# Reshaping an Antibody Fv Against a Calcineurin-like Phosphoesterase Domain-Containing Protein

The target is a calcineurin-like phosphoesterase domain-containing protein from Flavobacteriaceae; the sequence may be one domain of it.

Target sequence: MKKILLLSDTHSYIDDDVLKYVKQADEVWHAGDIGDLKVTDAIKELKPLRGVYGNIDDAKTRGEFPEHNRFMCEDVDVWITHIGGYPPKYNLRVIEEIRKNPPKILFLGILIF

Starting antibody Fv, heavy chain (HC) then light chain (LC): VH: QVQLVQSGAEVKKPGSSVKVSCKASGYTFTDYGSHWVRQAPGQGLEWIGYINPKSGTTEYNQKFKDKATITADESTNTAYMELSSLRSEDTAVYYCARLYHALRYWGQGTLVTVSS VL: DIQMTQSPSTLSASVGDRVTITCSASSSRYLLHWYQQKPGKAPKLLIYTVDDLASGVPARFSGSGSGTEFTLTISSLQPDDFATYYCHQYHNGLRTFGQGTKVEVK

Predicted starting complex, target first:
């Protein structure tokens, strides 16, 4: 059984405590608002990474990561995406696609506090 | 089994260029960056740069950004490093390497000798 | 601001000795690794992230340290351990090796 570290909203910063959790996981999923690619490069030093870009991410980051990342993980249909925005104005396109083709796991990067 | 096999040794004259290859096998080439490291005779290791084969994105040690050009060919699972305007101080062994828990997998090295 | 300082540059030791090599960084590091290199061979990863032993590496090798000071220890030197050792870091897109420590026969 794979252990997955779920990250989002790093905003160009990753500290050593997070990297210690990265080392314990089998792979890392990042739901967007990465910031500087040094964040994902540090994660990749240790583990495989699946990611998406978010609202703050620039053209370089959008070239490295897709808007949506949907894949099978141990026979589970997983969808990673960053909806963006602030409650209650979530991205309606994501809601419509969930209704049309629901995944078993949906990981959203919109939980900003 | 991960393997990185590099092209053979080169003897070059000053002012010329050289292109070193690194053929990867045993893994999905586009999932991992290809890194280059050099070692001058009797000296330590220096990181040159890397390429992400999927996106084509490169990063260079500032010391080498005007000396080295790193490329990759997905169709042959091969990374390349070209060194331009060769000088005698460019004489070194050049390694390719791949990450997973640091630079874990290394090619055998390619000796580039620059002499007149 | 990123420099790796190893000491000593050369160390003479006998089989059975406890060997300690140090590496200093200019600021705190977690992505700090140790490599072994023998003449004519590519470097071989020994330790990653300060203290994790790479697979296939003998248990006599260990890493320790925190903040800016790091140590590679060989608890009982074996004939196969005469080599040059490098510390290495990743920080902000840069990968930097220490200058190396040669462990040679006393």
């Amino acid at each position: 059984m794979k252990k997955i570290l779920l990250l989002s909203d790093t905003h160009s910063y990753i500290d050593d405590d997070v990297l210690k959790y990265v080392k314990q996981a089998d792979e890392v999923w990042h739901a967007g608002d990465i910031g500087d690619l040094k964040v994902t490069d540090a994660i990749k030093e240790l583990k495989p990474l699946r990611g998406v870009y978010g609202n703050i991410d620039d053209a370089k980051t959008r070239g490295e990561f897709p808007e949506h990342n949907r894949f099978m993980c141990e026979d589970v249909d997983v969808w990673i995406t960053h909806i963006g925005g602030y409650p209650p104005k979530y991205n309606l396109r994501v809601i419509e696609e969930i209704r049309k083709n629901p995944p078993k796991i949906l990981f959203l990067g919109i939980l900003i506090f | 089994q991960v393997q990185l096999v590099q092209s053979g040794a080169e003897v070059k004259k000053p002012g010329s260029s050289v292109k070193v290859s690194c053929k990867a096998s045993g893994y999905t080439f586009t999932d991992y960056g290809s890194h280059w490291v050099r070692q001058a005779p009797g000296q330590g290791l220096e990181w040159i740069g890397y390429i992400n084969p999927k996106s084509g994105t490169t990063e260079y040690n500032q010391k080498f950004k005007d000396k080295a050009t790193i490329t990759a060919d997905e169709s042959t699972n091969t990374a390349y490093m070209e060194l331009s305007s060769l000088r005698s101080e460019d004489t070194a062994v050049y390694y390719c390497a791949r990450l997973y828990h640091a630079l874990r997998y290394w090619g055998q090295g390619t000796l580039v000798t620059v002499s007149s | 601001d990123i420099q790796m300082t190893q000491s000593p540059s050369t160390l003479s030791a006998s089989v059975g000795d406890r060997v300690t090599i140090t590496c200093s960084a200019s600021s705190s590091r977690y992505l700090l690794h140790w490599y072994q290199q023998k003449p004519g061979k590519a470097p071989k990863l020994l330790i990653y992230t300060v203290d994790d032993l790479a697979s296939g590496v003998p248990a006599r090798f260990s890493g320790s340290g925190s903040g800016t000071e790091f140590t590679l220890t060989i608890s009982s030197l074996q004939p196969d351990d005469f080599a040059t050792y490098y510390c290495h870091q990743y920080h902000n897109g840069l990968r930097t090796f220490g200058q190396g420590t040669k462990v040679e026969v006393k």

Every structure and every change in binding described here was computed by a model; none was measured.

## 1. HC Leu99Met + LC Leu31Ile

Residues are numbered sequentially along each chain. The first step paired two conservative substitutions. HC Leu99 sits in CDR-H3 and packed against target Glu45. LC Leu31, in CDR-L1, lay against target Leu19, Ala42, Glu45 and Leu46, a largely greasy patch on the target's helices.

The model pictured a target bound by the HC Leu99Met + LC Leu31Ile variant that would associate far less readily than the reference, which therefore stayed the starting design. No reliable arrangement of the complex emerged, so there were no new contacts to read. Both replacements are hydrophobic and close to leucine in size, so the contacts do not explain so large a loss, and the pair cannot be separated.

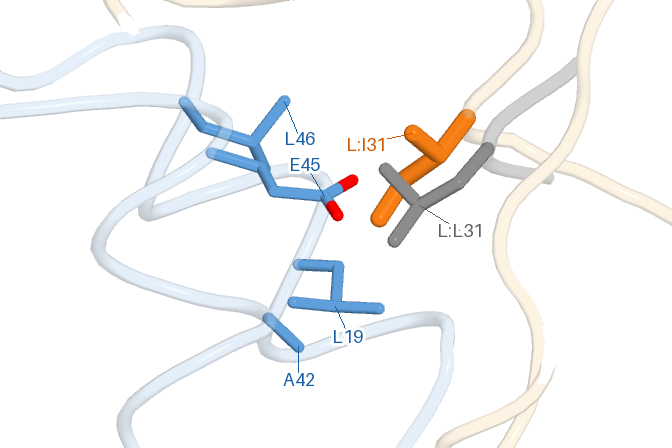
LC Leu31Ile in close-up, with the old side chain in gray, the new one in orange, and target Leu19, Ala42, Glu45 and Leu46 in blue. Dashes in these pictures mark polar contacts in a single prediction; some don't hold up in repeat predictions, and the text doesn't count them.

## 2. HC Leu99Gly

This step returned to HC Leu99 alone. Glycine took the place of the leucine that packed on target Glu45.

Should HC Leu99Gly be adopted, the target was predicted to be held much more weakly, and the substitution was not kept. The modelled complex was again too uncertain to interpret. Glycine has no side chain with which to replace leucine's packing, which probably contributed.

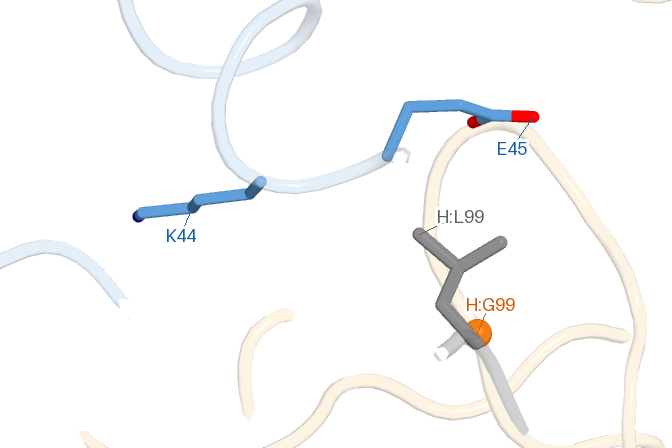
HC Leu99Gly laid onto the earlier design's pose, with target Lys44 and Glu45.

## 3. HC Leu99Trp

The same CDR-H3 position was then taken in the opposite direction, from leucine to the largest natural side chain. The contact at stake was still the packing on target Glu45.

The HC Leu99Trp variant was one to drop: it was predicted to bind the target far worse. The model could not settle on a credible placement. Tryptophan is much bulkier than leucine, and the space here may not admit it.

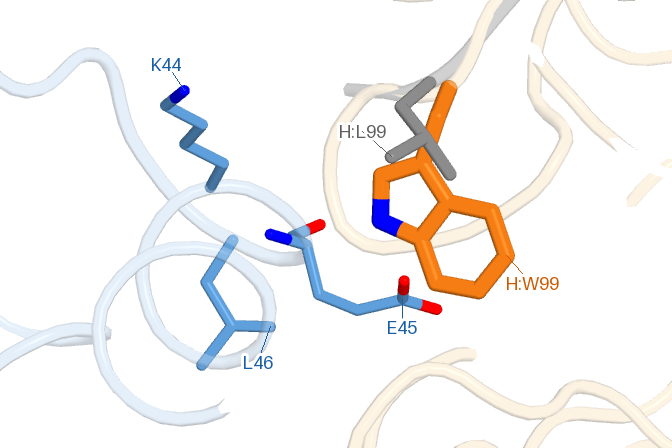
HC Leu99Trp laid onto the earlier design's pose, with target Lys44, Glu45 and Leu46.

## 4. HC Glu59Gln + LC Thr49Asn

HC Glu59, in CDR-H2, formed a salt bridge with target Lys60. LC Thr49, in CDR-L2, hydrogen-bonded to target Lys23 and packed against Lys23 and Leu46. Both residues were replaced by amides.

Given HC Glu59Gln + LC Thr49Asn, the model expected binding that was greatly diminished, and the reference was unchanged. The predicted complex was not dependable enough to show new contacts. Glutamine is neutral and cannot keep a salt bridge with a lysine, which may have mattered, but the two substitutions were never tested apart.

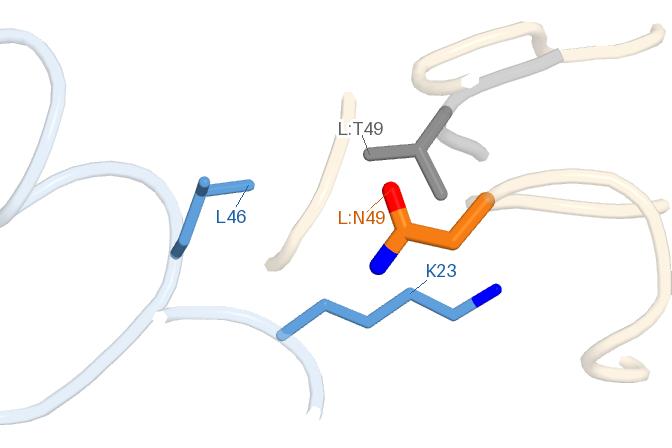
LC Thr49Asn in close-up, with target Lys23 and Leu46.

## 5. HC Gly33Asn

HC Gly33 lies in CDR-H1 and had no steady contact with the target. Asparagine gave this position a small polar side chain.

The HC Gly33Asn variant was predicted to bind the target better, and it became the new reference. The new side chain came only marginally close to target Asp41. Elsewhere, the backbone of HC Thr58 gained a hydrogen bond to target Lys60, while LC Thr49 lost its packing on Leu46. A polar group suits the neighborhood of an acidic residue, but so slight a contact does not fully explain the gain.

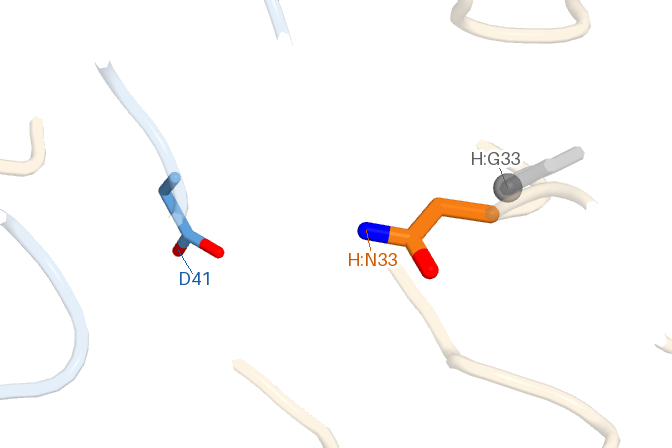
HC Gly33Asn in close-up, with target Asp41.

## 6. HC Ser55Lys

HC Ser55, in CDR-H2, both hydrogen-bonded to target Glu64 and packed against it. This substitution exchanged a short, neutral side chain for a long, positively charged one.

The takeaway for HC Ser55Lys was that predicted binding held steady; with no gain, the reference kept its serine. Lysine still packed on Glu64, but the hydrogen bond was gone, and HC Tyr100 no longer packed on target Lys47. Attraction between lysine and the acidic glutamate may have offset these losses.

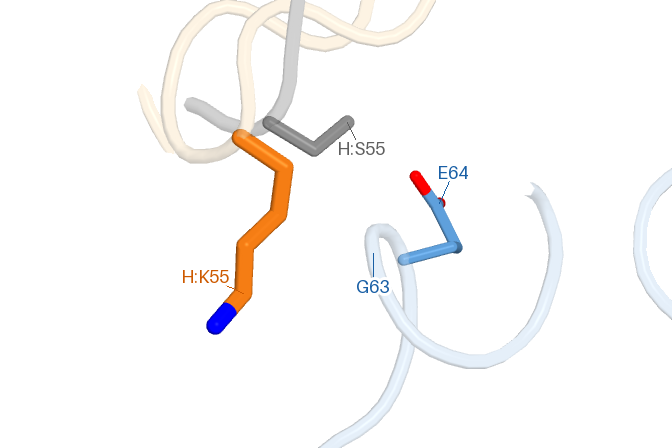
HC Ser55Lys in close-up, with target Gly63 and Glu64.

## 7. LC Arg95Pro

LC Arg95, in CDR-L3, formed a salt bridge with target Glu45, the residue that HC Leu99 and LC Leu31 also touched. Proline replaced it.

The model's picture was of a target bound by the LC Arg95Pro variant that would associate far less readily than the reference, so arginine remained. No trustworthy pose was available for comparison. Proline carries no charge and cannot answer the glutamate, a likely part of the loss.

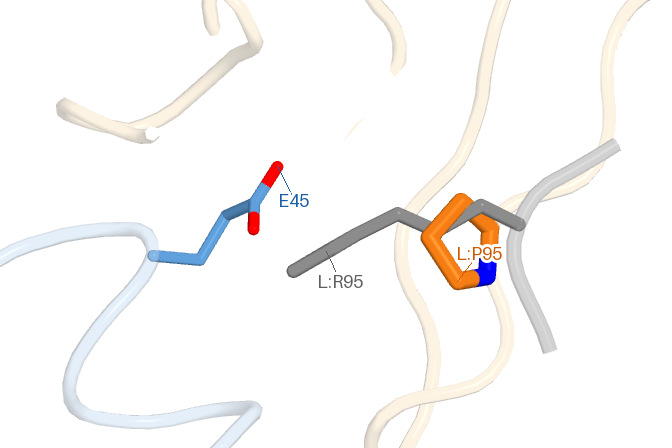
LC Arg95Pro laid onto the earlier design's pose, with target Glu45.

## 8. LC Tyr48Asn + LC Thr49Trp

These neighbors lie at the edge of CDR-L2. LC Tyr48, a framework residue, made only passing contact with target Lys23. LC Thr49 hydrogen-bonded to Lys23 and packed on it.

Should LC Tyr48Asn + LC Thr49Trp be adopted, the target was predicted to be held much more weakly, and neither substitution was carried forward. The model gave no firm account of how the altered loop would meet the target. Tryptophan is far larger than threonine and may have crowded the site, though the change at LC Tyr48 could also have contributed.

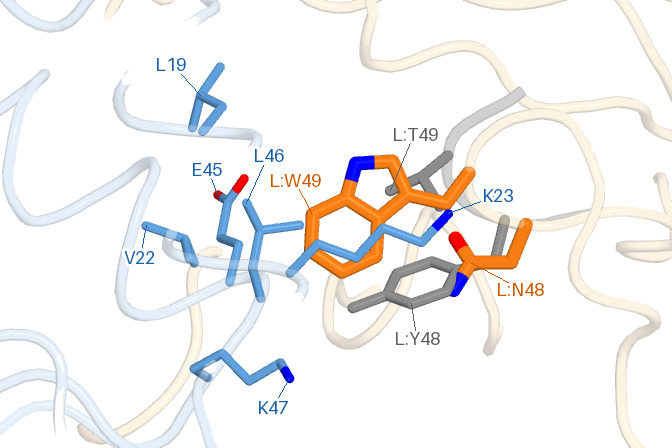
LC Tyr48Asn and LC Thr49Trp in close-up, with target Leu19, Val22, Lys23, Glu45, Leu46 and Lys47.

## 9. HC Thr57Lys

HC Thr57, in CDR-H2, hydrogen-bonded to target Glu64, as HC Ser55 did. Here too, lysine was introduced beside that glutamate.

The HC Thr57Lys variant was another to drop: it was predicted to bind the target worse, though not drastically so. The lysine packed on target Leu37 and Glu64, but threonine's hydrogen bond disappeared, along with the one from the HC Thr58 backbone to Lys60. Losing two polar contacts may have outweighed the added packing.

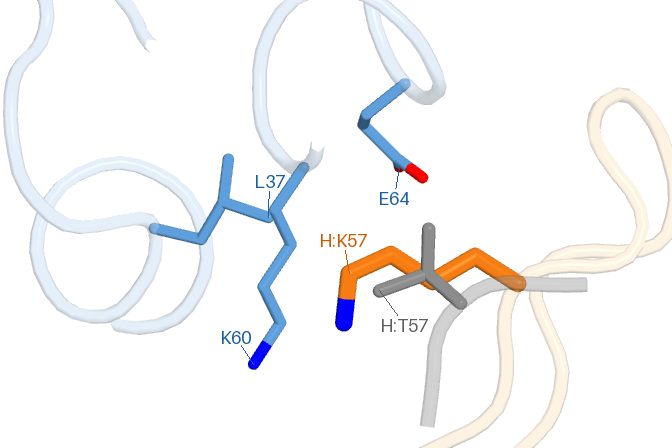
HC Thr57Lys in close-up, with target Leu37, Lys60 and Glu64.

## 10. LC Tyr30Glu

LC Tyr30, in CDR-L1, packed across target Asp16, Leu19 and Lys20. Glutamate replaced its aromatic ring with a shorter, negatively charged chain.

Given LC Tyr30Glu, the model expected binding that was greatly diminished, and the tyrosine was retained. The complex could not be placed with any assurance. The probable cost was the ring's broad packing surface, which glutamate lacks; the nearby lysines evidently did not make up for it.

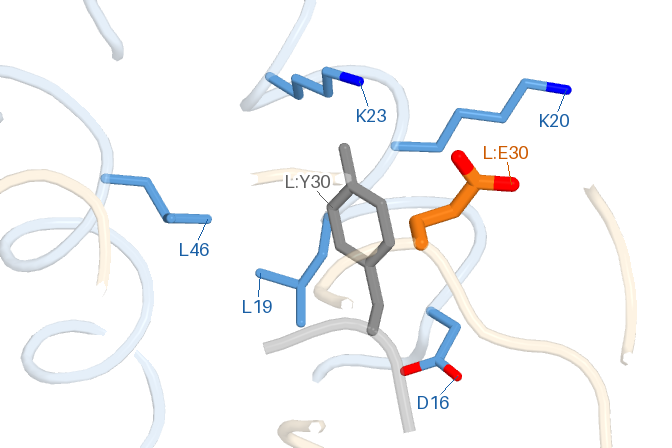
LC Tyr30Glu in close-up, with target Asp16, Leu19, Lys20, Lys23 and Leu46.

## 11. LC Leu31His

LC Leu31 had changed before only alongside HC Leu99. Here it was altered alone, with histidine replacing the leucine that packed on target Leu19, Ala42, Glu45 and Leu46.

The LC Leu31His variant was predicted to bind the target far worse, so leucine stayed. No convincing binding mode was found. Histidine is more polar than leucine and probably suits a mostly hydrophobic patch poorly.

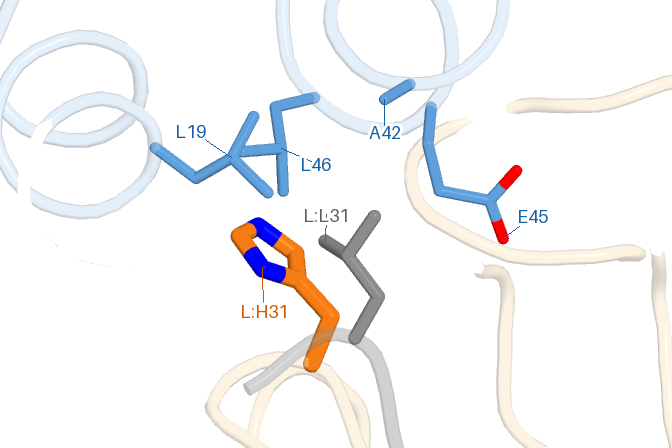
LC Leu31His laid onto the earlier design's pose, with target Leu19, Ala42, Glu45 and Leu46.

## 12. HC Tyr100Leu + LC Arg95Asn

HC Tyr100, near the tip of CDR-H3, packed on target Lys47 and Pro48. LC Arg95 held its salt bridge with target Glu45. Both changed together, the second to a neutral amide.

The takeaway for HC Tyr100Leu + LC Arg95Asn was that predicted binding deteriorated badly, and the reference stood. The model was too unsure of the complex for new contacts to be read. Asparagine, like the proline tried earlier, cannot form arginine's salt bridge, a plausible contributor; the effect of HC Tyr100Leu was not isolated.

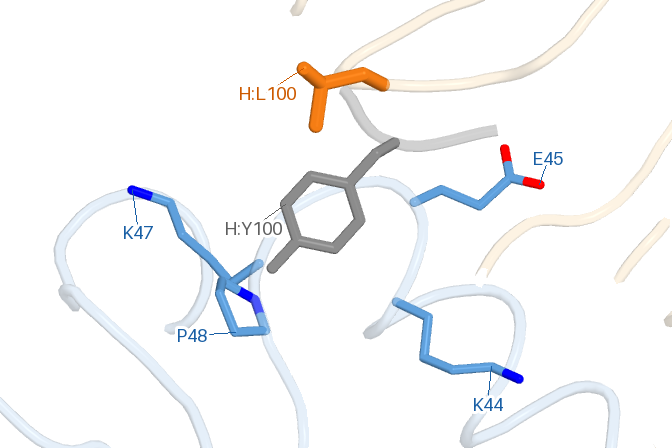
HC Tyr100Leu in close-up, with target Lys44, Glu45, Lys47 and Pro48.

## 13. HC Tyr100Ala + HC His101Ala

This step trimmed two adjacent CDR-H3 side chains to methyl groups. HC Tyr100 packed on target Lys47 and Pro48. HC His101 paired backbone to backbone with Glu45, while its side chain hydrogen-bonded to the backbone of Leu46.

The model pictured a target bound by the HC Tyr100Ala + HC His101Ala variant that would associate more readily than the reference. Both substitutions were carried forward, joining HC Asn33. The alanines only skimmed the target, near Lys44, Glu45 and Leu46. LC Thr49 regained its packing on Leu46, but the HC Thr58 backbone lost its bond to Lys60. Fewer contacts do not explain a gain; relief of crowding by the smaller side chains is one possibility, and neither alanine can be credited alone.

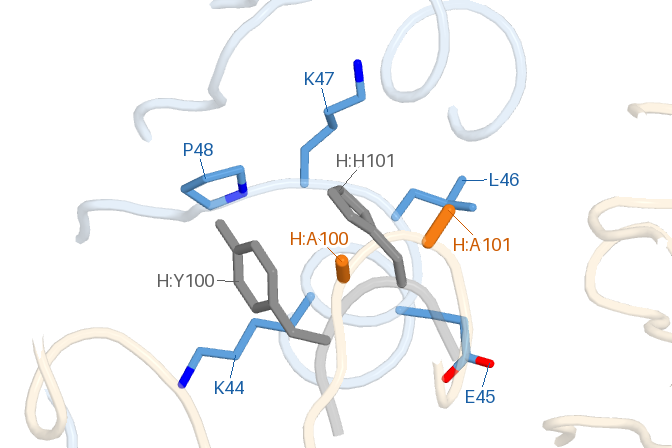
HC Tyr100Ala and HC His101Ala in close-up, with target Lys44, Glu45, Leu46, Lys47 and Pro48.

## 14. HC Asn33Arg

The asparagine at HC position 33 made only light contact with target Asp41 and Lys44. Arginine brought length and positive charge to the same place in CDR-H1.

Should HC Asn33Arg be adopted, the target was predicted to be held much more weakly, so asparagine was kept. This was despite new salt bridges to Asp41 and Glu64. HC Tyr50 lost both its hydrogen bond to Asp41 and its packing there, and HC Ser55 lost its hydrogen bond to Glu64. Small gains appeared around Lys23, Lys60 and Gly63. The arginine also lay close to Lys44, whose like charge may have repelled it.

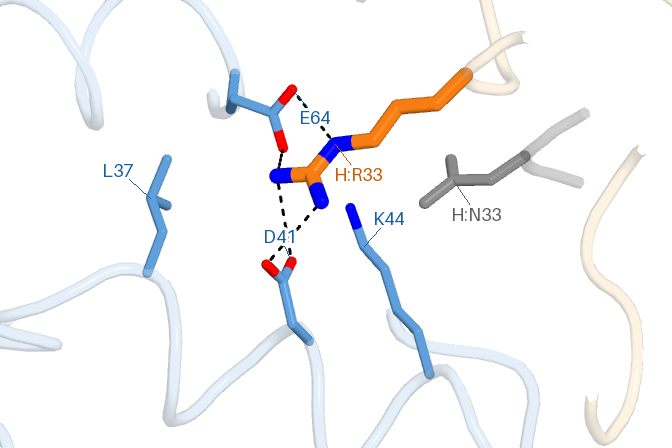
HC Asn33Arg in close-up, with target Leu37, Asp41, Lys44 and Glu64.

## 15. HC Tyr32Trp + HC Tyr50Phe

HC Tyr32, in CDR-H1, lightly grazed target Pro48. HC Tyr50, in CDR-H2, hydrogen-bonded to target Asp41 and packed on it. Both kept an aromatic ring but lost the tyrosine hydroxyl.

The HC Tyr32Trp + HC Tyr50Phe variant was not a keeper: it was predicted to bind the target worse. Tryptophan packed on Lys44 and Pro48, and HC Asn33 gained a hydrogen bond to Asp41, but phenylalanine kept only a faint contact there. Hydrogen bonds from HC Ser55 and HC Thr57 to Glu64 were lost, as was the HC Glu59 salt bridge with Lys60. Phenylalanine's missing hydroxyl may have contributed, though the pair was not separated.

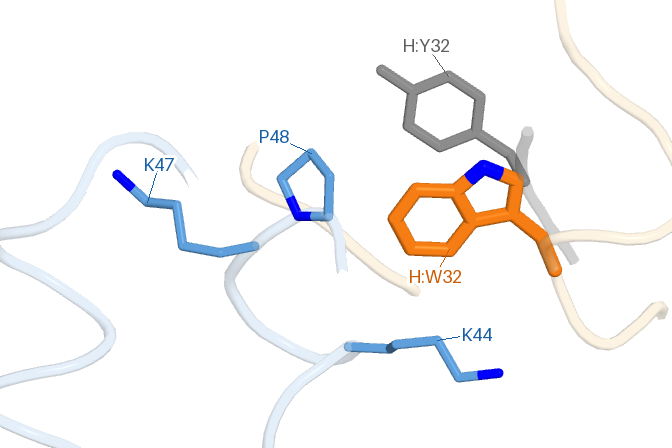
HC Tyr32Trp in close-up, with target Lys44, Lys47 and Pro48.

## 16. LC Asn92Trp

LC Asn92, in CDR-L3, packed on target Lys38. Tryptophan offered a much larger aromatic surface.

Given LC Asn92Trp, the model expected binding that was essentially unaltered, and the reference kept asparagine. The new ring reached target Ser12, Tyr13, Lys38 and Val39, and several heavy-chain residues also gained packing. The contacts do not show why this brought no benefit; burying a large side chain may carry costs that cancel its gains.

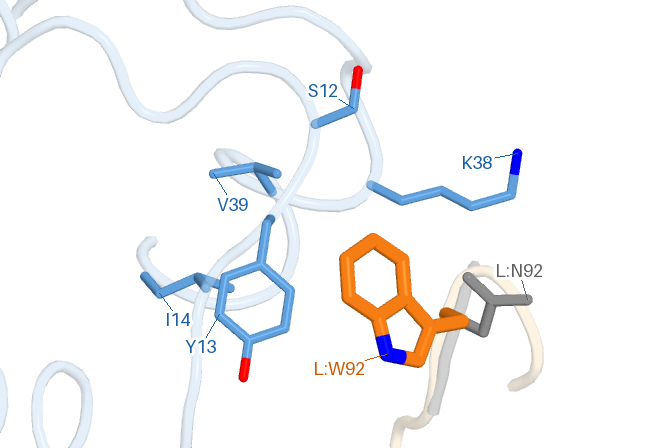
LC Asn92Trp in close-up, with target Ser12, Tyr13, Ile14, Lys38 and Val39.

## 17. HC Ala102Tyr

HC Ala102, in CDR-H3, formed a backbone-to-backbone hydrogen bond with target Glu45. Tyrosine added a large aromatic side chain at that point.

The HC Ala102Tyr variant was predicted to bind the target far worse, and alanine remained. Tyrosine packed on target Lys47, but the backbone pairing was lost. HC Arg104 gained a salt bridge with Glu45, while HC Tyr50 lost its packing on Asp41, and HC Ser55 and HC Thr57 lost their hydrogen bonds to Glu64. The added bulk probably prevented the loop from sitting as closely as before.

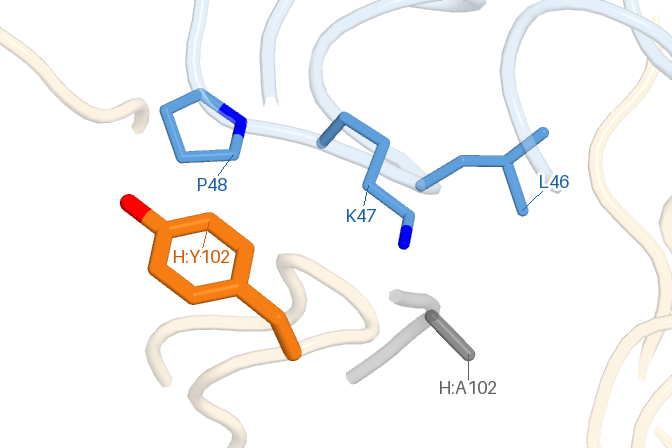
HC Ala102Tyr, with the old binder laid onto the new pose, and target Leu46, Lys47 and Pro48.

## 18. HC Tyr50Ile + LC Tyr90Ile

HC Tyr50 hydrogen-bonded to target Asp41 and packed on it. LC Tyr90, in CDR-L3, hydrogen-bonded to the backbone of target Lys38 and packed on Asp41 and Ala42. Isoleucine replaced both.

The takeaway for HC Tyr50Ile + LC Tyr90Ile was that predicted binding deteriorated severely, and both tyrosines were kept. No pose was secure enough to describe. Isoleucine has neither an aromatic ring nor a hydroxyl, so both kinds of contact were probably forfeited, though the share due to each position is unknown.

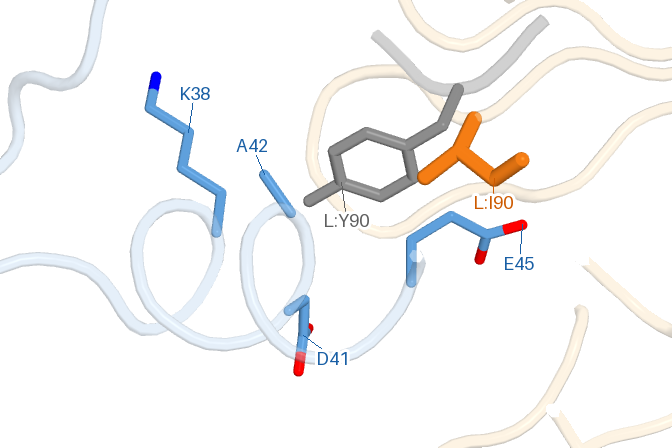
LC Tyr90Ile in close-up, with target Lys38, Asp41, Ala42 and Glu45.

## The final design

The overall best was the reference carrying HC Gly33Asn, HC Tyr100Ala and HC His101Ala. It was predicted to bind far better than the starting design; whether it binds in reality is unknown.

Final antibody Fv, HC then LC: VH: QVQLVQSGAEVKKPGSSVKVSCKASGYTFTDYNSHWVRQAPGQGLEWIGYINPKSGTTEYNQKFKDKATITADESTNTAYMELSSLRSEDTAVYYCARLAAALRYWGQGTLVTVSS VL: DIQMTQSPSTLSASVGDRVTITCSASSSRYLLHWYQQKPGKAPKLLIYTVDDLASGVPARFSGSGSGTEFTLTISSLQPDDFATYYCHQYHNGLRTFGQGTKVEVK

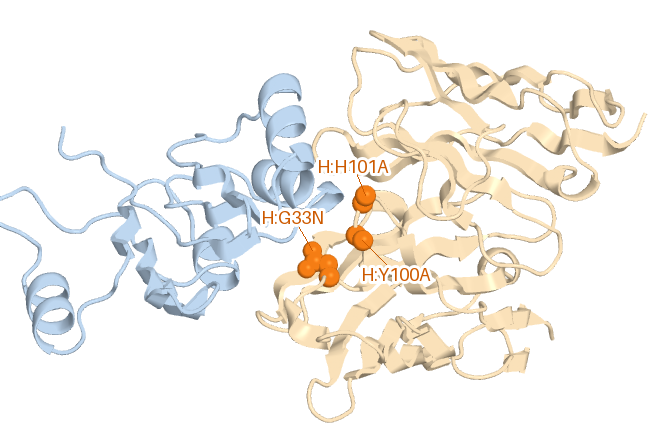
The whole final complex, with the target in pale blue, the binder in pale orange, and the side chains that differ from the start as orange spheres.

## What this target wants from a binder

The predictions favor a binder that answers three acidic target residues, Glu45, Glu64 and Asp41, while fitting closely around a small greasy patch.

At Glu45, they favor a positive charge at LC position 95, where neutral proline failed alone and neutral asparagine failed in a pair. They also favor leucine at HC position 99: glycine and tryptophan each fared far worse, as did methionine in a pair. HC position 102 should stay small, preserving its backbone bond. Beside it, LC position 31 calls for leucine against Leu19, Ala42 and Leu46; histidine was strongly disfavored, and isoleucine failed in a pair.

Near Asp41, tyrosines at HC position 50 and LC position 90 look valuable, though only paired changes tested them. HC position 33 favors small, polar asparagine over glycine or long, charged arginine. LC position 30 favors tyrosine's aromatic surface over glutamate.

Around Glu64, HC position 57 favors a short hydroxyl side chain, whereas HC position 55 tolerated lysine as well as serine. A negative charge at HC position 59 suits Lys60, and threonine at LC position 49 suits Lys23, but both rest on paired tests.

Alanines at HC positions 100 and 101 were favored together. LC position 92 accepted asparagine or tryptophan equally.

What to avoid is bulk at HC positions 99 and 102, loss of charge at LC position 95, and polarity at LC position 31. New contacts, even salt bridges, are no guarantee of a better prediction when they displace existing ones.